The target was a DUF6894 domain-containing protein from Microvirga.

Target sequence: MRCFFHLVSNHDEIIDNAGIEVQDLESAKAQAQTAIEELRAEIGTEAHDWSGWRLEIVCPLGTLLHSVQLTQSIH

Starting nanobody (numbered sequentially, as is the target): QVQLVEYGGGSVQAGGYLRLSCVASGSISSLAWTGWYRQAPGKERELVASIVGRDDINYADSVKGRFTISRDNAKNTVYLQMNSLKPEDTAVYYCAAFELVLIFTYYWGQGTQVTVSS

Modelled complex:
């Protein structure tokens, strides 16, 4: 199945225009979690406060399948 | 995919100003995060300024009120306006970006030298 991974806040959004093919929704959730871990690792205390942002998994029709909050502030 | 090239570095006297440009080749609209880092000789690289999305901006405490980051998506360009420059701002400045895709990709420019004389 094809999924898109968007970063969204209350007043802004970063759209994934490429998307990826995954086996199922559980695989998409696992990749989302890996992406969040990599984001935290790459931009740790040197980058940005991601509080208020979430990673949304969306189907090609625009349906929200899952949402994961970036729950930890990055200093 | 995306290539970043910095422009606008140079030598100025303390109290002066410079404007750095970071020109992206490829699609900048898919970038989750863009920012400027700097590295002085013998020091670790430090974040100077960053943008997430449209207007979620952070600055290092050492540059707040003096530096301004902005982005022009039509020109695929990120700017750093540096005012009230100090000798301690002397460093190589790097443009960086982070793409939100299946595999997160971190892009770096080649760097541009900024030298501030007392």
């Amino acid at each position: 199945m094809r999924c898109f991974f968007h970063l969204v806040s209350n007043h802004d959004e970063i759209i994934d225009n490429a998307g990826i093919e995954v086996q199922d929704l559980e695989s998409a959730k696992a990749q989302a979690q890996t992406a969040i871990e990599e984001l935290r690792a790459e931009i740790g205390t040197e980058a940005h406060d991601w509080s208020g942002w979430r990673l949304e998994i969306v189907c090609p029709l625009g349906t929200l399948l899952h949402s994961v909050q970036l729950t930890q502030s990055i200093h | 995919q995306v290539q970043l090239v910095e422009y606008g570095g140079g030598s100025v006297q303390a109290g002066g100003y410079l404007r750095l440009s970071c020109v992206a080749s490829g699609s900048i609209s898919s970038l989750a995060w863009t920012g400027w880092y700097r590295q002085a000789p013998g020091k670790e690289r430090e974040l100077v300024a960053s943008i997430v999305g449209r207007d979620d901006i952070n600055y290092a405490d050492s540059v707040k009120g003096r530096f301004t980051i902005s982005r022009d998506n039509a020109k695929n360009t990120v700017y750093l306006q540096m005012n009230s420059l100090k000798p301690e701002d002397t460093a190589v400045y790097y443009c960086a970006a982070f793409e939100l895709v299946l595999i997160f990709t971190y892009y770096w420019g080649q760097g541009t030298q900024v030298t501030v004389s007392s």

Nothing was measured in the laboratory: all structures were computed, and each effect was judged from the predicted interface.

Applied to the starting nanobody, which served as the baseline, valine 52 to isoleucine in CDR2 was predicted to be binding-neutral. Neither version could be placed reliably on the target, so the extra methylene could not be tied to any contact. The substitution was not kept.

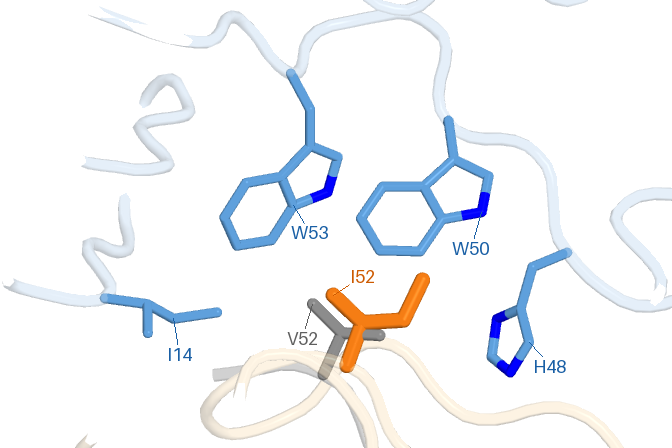
Valine 52 to isoleucine, with the old side chain in gray, the new one in orange, and target Ile14, His48, Trp50 and Trp53 in blue. Only one of the repeated predictions is pictured each time, with dashes for its possible hydrogen bonds; a bond that most other predictions lack is treated as absent in the text.

With serine 50 changed to proline in CDR2, the complex was predicted to form about as readily as before. The baseline had no dependable placement, whereas the mutant's Pro50 rested against target His48. That contact brought no clear advantage, and serine stayed.

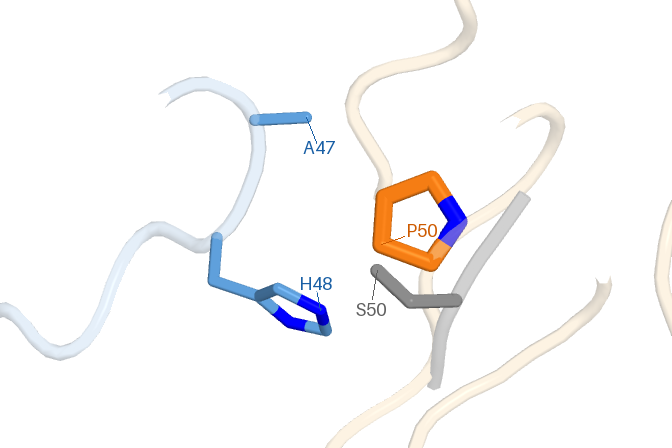
Serine 50 to proline near target Ala47 and His48, with the old binder overlaid on the new pose.

The tryptophan 33 to tyrosine mutant, in CDR1, bound the target better in the model. Where the baseline's position had been uncertain, Tyr33 lay against target Ile43, His48 and Trp50. The smaller aromatic ring may have fitted this largely hydrophobic patch more easily than the indole. This mutant became the baseline.

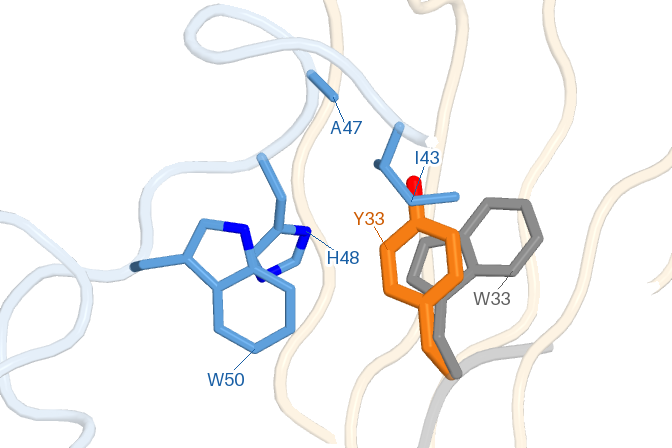
Tryptophan 33 to tyrosine, with target Ile43, Ala47, His48 and Trp50.

Leucine 100 to tryptophan in CDR3 registered as a large predicted regression from the baseline. Leu100 had nestled against target Leu7, Ile14 and Asp16, but the mutant had no well-defined binding mode. The indole was probably too bulky for this site, and leucine was retained.

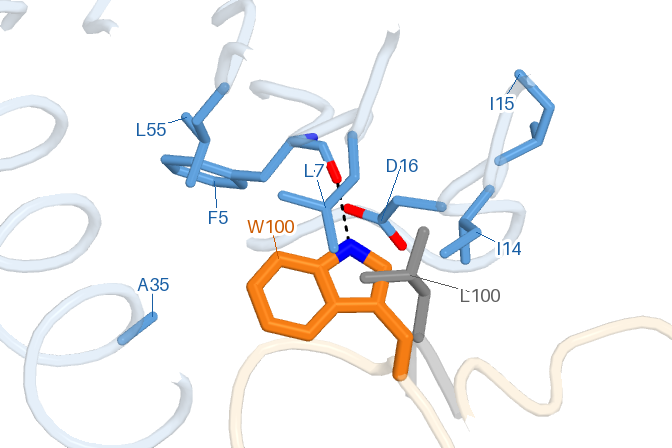
Leucine 100 to tryptophan, with target residues including Phe5, Leu7, Ile14 and Asp16.

For the CDR2 mutant combining serine 50 to threonine and glycine 53 to valine, binding was expected to be much weaker than the baseline's. Ser50 had hydrogen-bonded to target His48, and Gly53 had grazed target Asp12 and Ile14. The mutant could not be positioned reliably and was discarded. Either β-branched residue might have crowded the interface or strained the loop, but their effects were not separated.

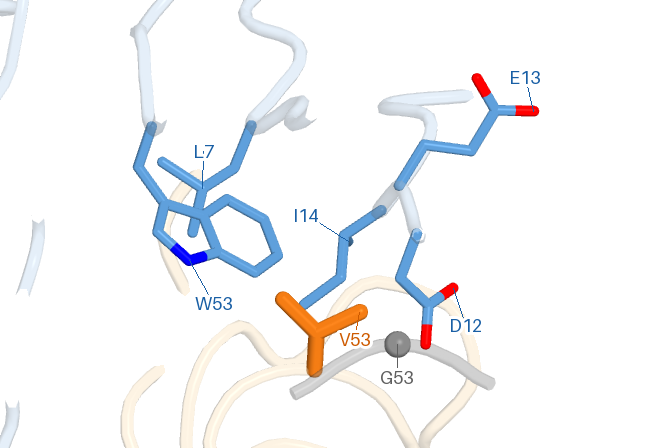
Glycine 53 to valine, with target Leu7, Asp12, Glu13, Ile14 and Trp53.

Together, valine 52 to isoleucine in CDR2 and isoleucine 103 to leucine in CDR3 were expected to raise affinity greatly. Ile52 kept valine's contacts with target Trp50 and Trp53 but not His48, while Leu103, like isoleucine, met target Phe5, Ile20, Gln31 and Ala35. Elsewhere, binder Leu47 left target Ala47, and binder Asp55 no longer sat near the like-charged target Asp12. Better hydrophobic fit and less repulsion may have contributed. Ile52 alone had been neutral, but before Tyr33 was present, so neither substitution could take sole credit. Both entered the baseline.

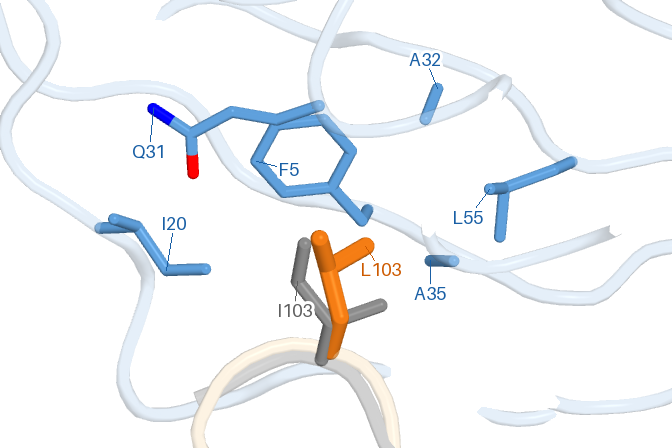
Isoleucine 103 to leucine, with target Phe5, Ile20, Gln31, Ala32, Ala35 and Leu55.

Applied to this baseline, tyrosine 33 to arginine was predicted to disfavor binding strongly. Tyr33 had covered target Ile43 and Trp50, whereas the mutant gave no trustworthy complex. A flexible, charged side chain presumably replaced the ring poorly on this nonpolar surface, and tyrosine was kept.

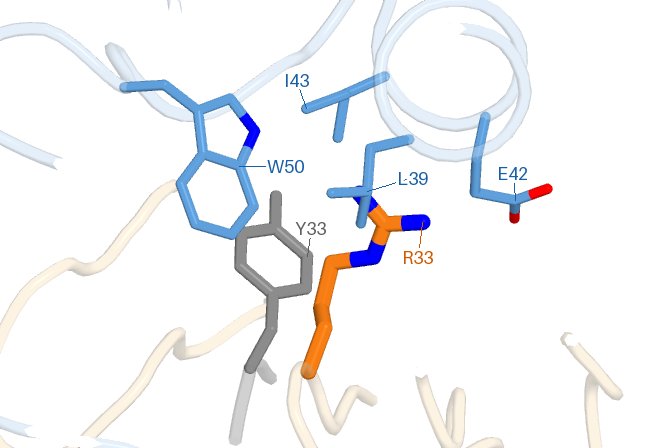
Tyrosine 33 to arginine, with target Leu39, Glu42, Ile43 and Trp50.

When CDR3 received both leucine 103 to aspartate and tyrosine 106 to histidine, the complex was predicted to form far less readily. Leu103 had occupied the patch around target Phe5 and Ile20. Tyr106 had lain along target Leu39, Glu42 and Ile43, hydrogen-bonding to the Leu39 backbone. The mutant's placement was uncertain, and it was dropped. Burying a carboxylate, shortening the aromatic side chain, or both could have been responsible.

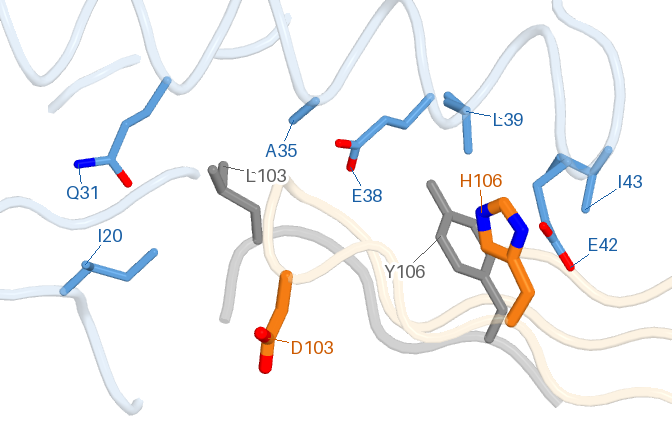
Leucine 103 to aspartate and tyrosine 106 to histidine, overlaid on the earlier pose, with target residues including Ile20, Ala35, Leu39 and Glu42.

The aspartate 55 to threonine mutant, in CDR2, bound far worse in the model. Asp55 had made no consistent contact with the target, yet its replacement left the binder without a reliable position. The contacts did not explain this result. Aspartate stayed.

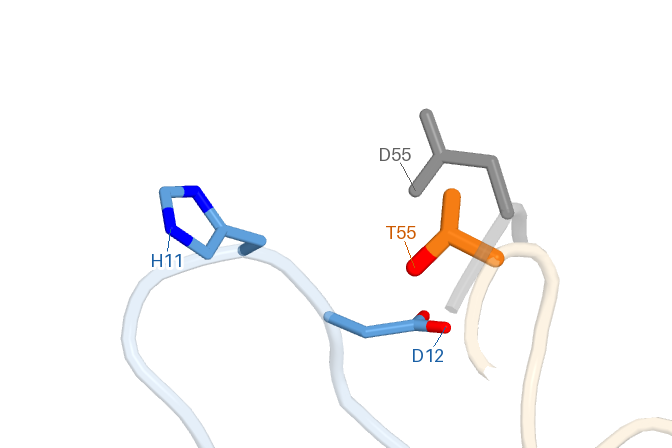
Aspartate 55 to threonine, with target His11 and Asp12.

Glycine 53 to asparagine, paired with leucine 100 to isoleucine, was a predicted step back from the baseline. Unlike the lightly touching glycine, Asn53 hydrogen-bonded to target Asp12 and the Glu13 backbone. However, binder Arg54 lost hydrogen bonds to target His11 and Asp12, and binder Asp56 approached the negative charge of Asp12. Ile100 kept leucine's contacts with target Leu7, Ile14 and Asp16 but lost His6. The new bonds apparently did not repay these costs, and neither substitution was kept.

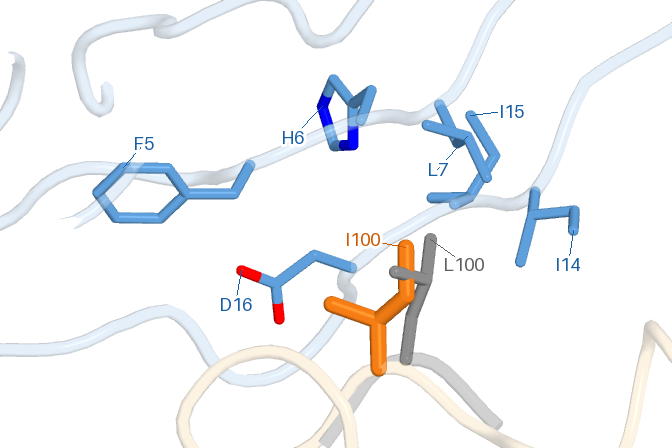
Leucine 100 to isoleucine, with target residues including His6, Leu7, Ile14 and Asp16.

For aspartate 56 to asparagine in CDR2 with leucine 103 to isoleucine, expected binding was far weaker than the baseline's. The binder shifted, and position 56 traded its hydrogen bond to target Trp53 for bonds to His48 and the Asp49 backbone. Of leucine's target partners, Ile103 retained only Ala35. Binder Tyr33 also left target Trp50, and framework Tyr37 lost its bond to the target Ile43 backbone. Lost packing plausibly outweighed the polar gains, though either substitution could have caused the shift. The baseline stood.

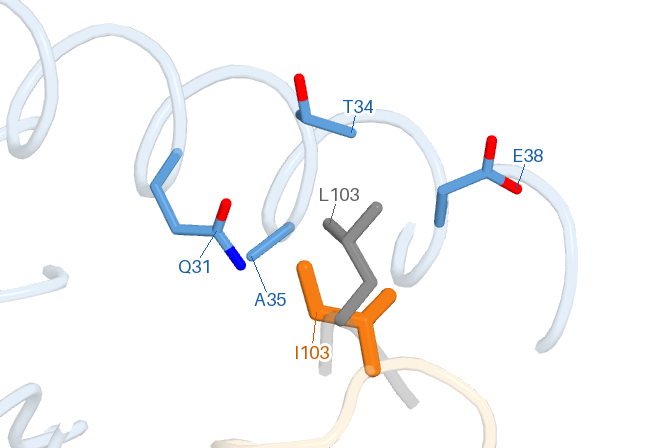
Leucine 103 to isoleucine near target Gln31, Thr34, Ala35 and Glu38, with the old binder overlaid on the new pose.

Alanine 32 to methionine in CDR1 was expected to lower affinity sharply. Both residues touched target Ile14, but in the mutant, binder Leu100 and Phe104 lost contact with target Leu7. The longer side chain may have wedged CDR3 away from that strand. Alanine was retained.

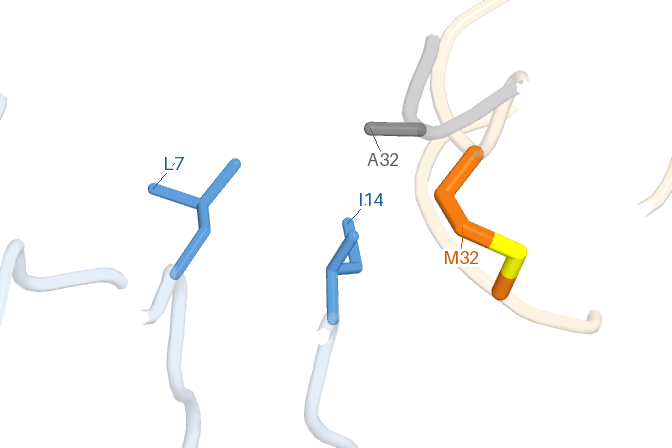
Alanine 32 to methionine, with target Leu7 and Ile14.

Introduced into the baseline, phenylalanine 104 to tyrosine in CDR3 strongly disfavored predicted binding. Phe104 had sat among target Leu7, Ala35 and Leu39, while the mutant had no dependable orientation. This nonpolar site probably offered no partner for a buried hydroxyl, and the substitution was rejected.

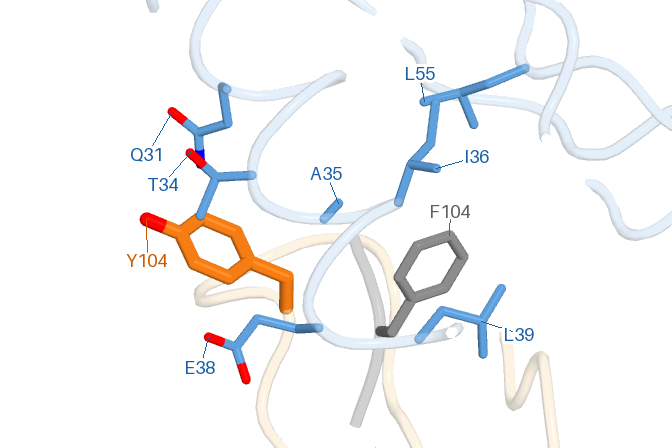
Phenylalanine 104 to tyrosine, with target residues including Ala35, Ile36, Leu39 and Leu55.

With arginine 54 to asparagine in CDR2 and phenylalanine 104 to glutamine, the complex was predicted to form much less readily. Asn54 still hydrogen-bonded to target Asp12 but lacked arginine's salt bridge to it. Gln104 touched target Thr34 instead of Leu7, Ala35 and Leu39. The binder moved, separating its Tyr33 from target Trp50 and its Tyr37 from target Ile43. Losing either the charge pair or the hydrophobic ring could have mattered, and both original residues stayed.

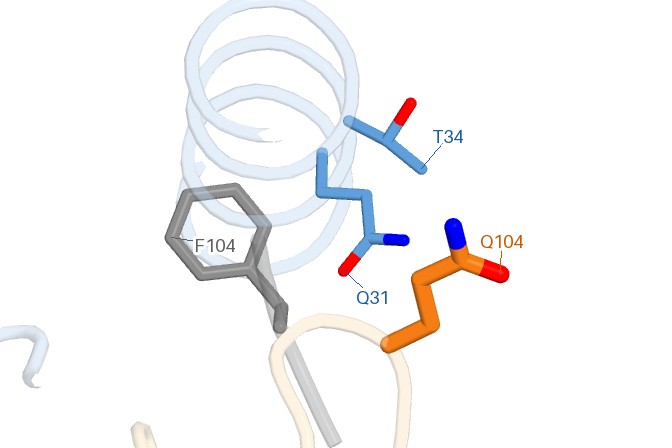
Phenylalanine 104 to glutamine near target Gln31 and Thr34, with the old binder overlaid on the new pose.

The asparagine 58 to glutamate mutant, in CDR2, bound better in the model. Asn58 had only brushed target Asp49, whereas Glu58 lay against His48 and Asp49 and hydrogen-bonded to the Asp49 backbone. Binder Ile52 and Asp56 gained contacts with target His48, and binder Leu47 regained target Ala47. Closer engagement of this loop seemingly outweighed both the nearby like charge of Asp49 and binder Phe104's loss of target Leu7. This mutant became the baseline.

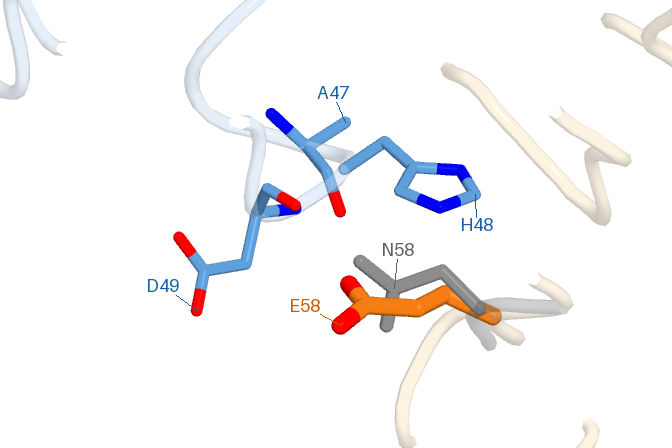
Asparagine 58 to glutamate, with target Ala47, His48 and Asp49.

Leucine 102 to valine in CDR3 was a computed regression from the baseline. Both side chains only skimmed target Ile20, so direct contacts explained little. Binder Leu47 gained target His48, but binder Leu103 lost target Ala32, suggesting that valine altered how the loop presented its neighbor. Leucine was kept.

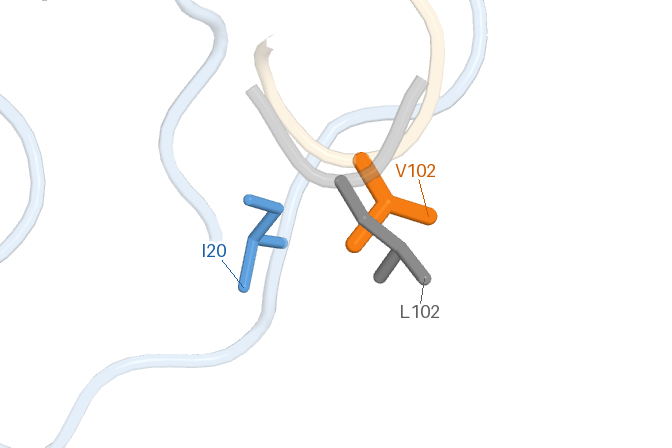
Leucine 102 to valine, with target Ile20.

The best design carried tryptophan 33 to tyrosine, valine 52 to isoleucine, asparagine 58 to glutamate and isoleucine 103 to leucine. It was predicted to bind far better than the starting nanobody, through a confidently modelled interface.

Final sequence: QVQLVEYGGGSVQAGGYLRLSCVASGSISSLAYTGWYRQAPGKERELVASIIGRDDIEYADSVKGRFTISRDNAKNTVYLQMNSLKPEDTAVYYCAAFELVLLFTYYWGQGTQVTVSS

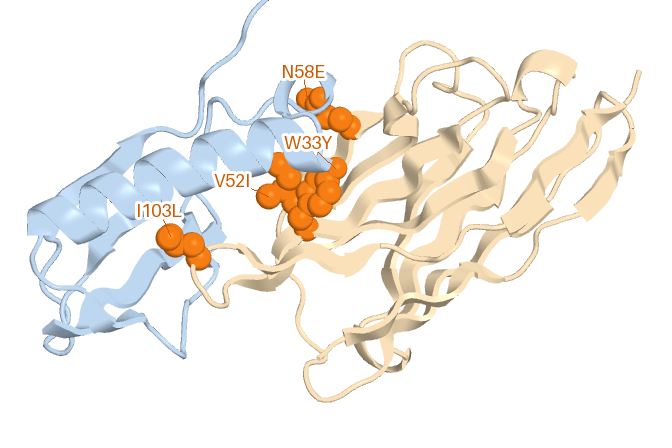
The final complex, with the target in pale blue, the binder in pale orange and the substituted side chains as orange spheres.

Overall, the predictions favored a closely fitted hydrophobic core. In CDR3, this meant Leu100 against the target strands at Leu7 and Ile14, Leu103 between target Phe5, Ile20 and Ala35, and the rings of Phe98, Phe104 and Tyr106 around target Leu39. An aromatic Tyr33 and an aliphatic Ile52 extended the binder's packing to target Trp50.

Around that core, the favored design placed polar groups: a positive Arg54 at target Asp12, hydrogen-bonding Ser50 and Asp56 at target His48, and the longer Glu58 at the target Asp49 backbone. Framework Tyr37 and Trp108 added hydrogen bonds to target Ile43 and Glu42, respectively.

In the binder, the predictions disfavored extra bulk at 32 and 100, arginine at 33 and a hydroxyl on the ring at 104, as well as threonine at 55 and valine at 102 despite little direct contact there. Replacing Gly53 or putting polar side chains such as aspartate at 103 or glutamine at 104 also fared poorly, though only in paired substitutions. New hydrogen bonds appeared to help only when the core packing and the Arg54 contacts remained largely intact.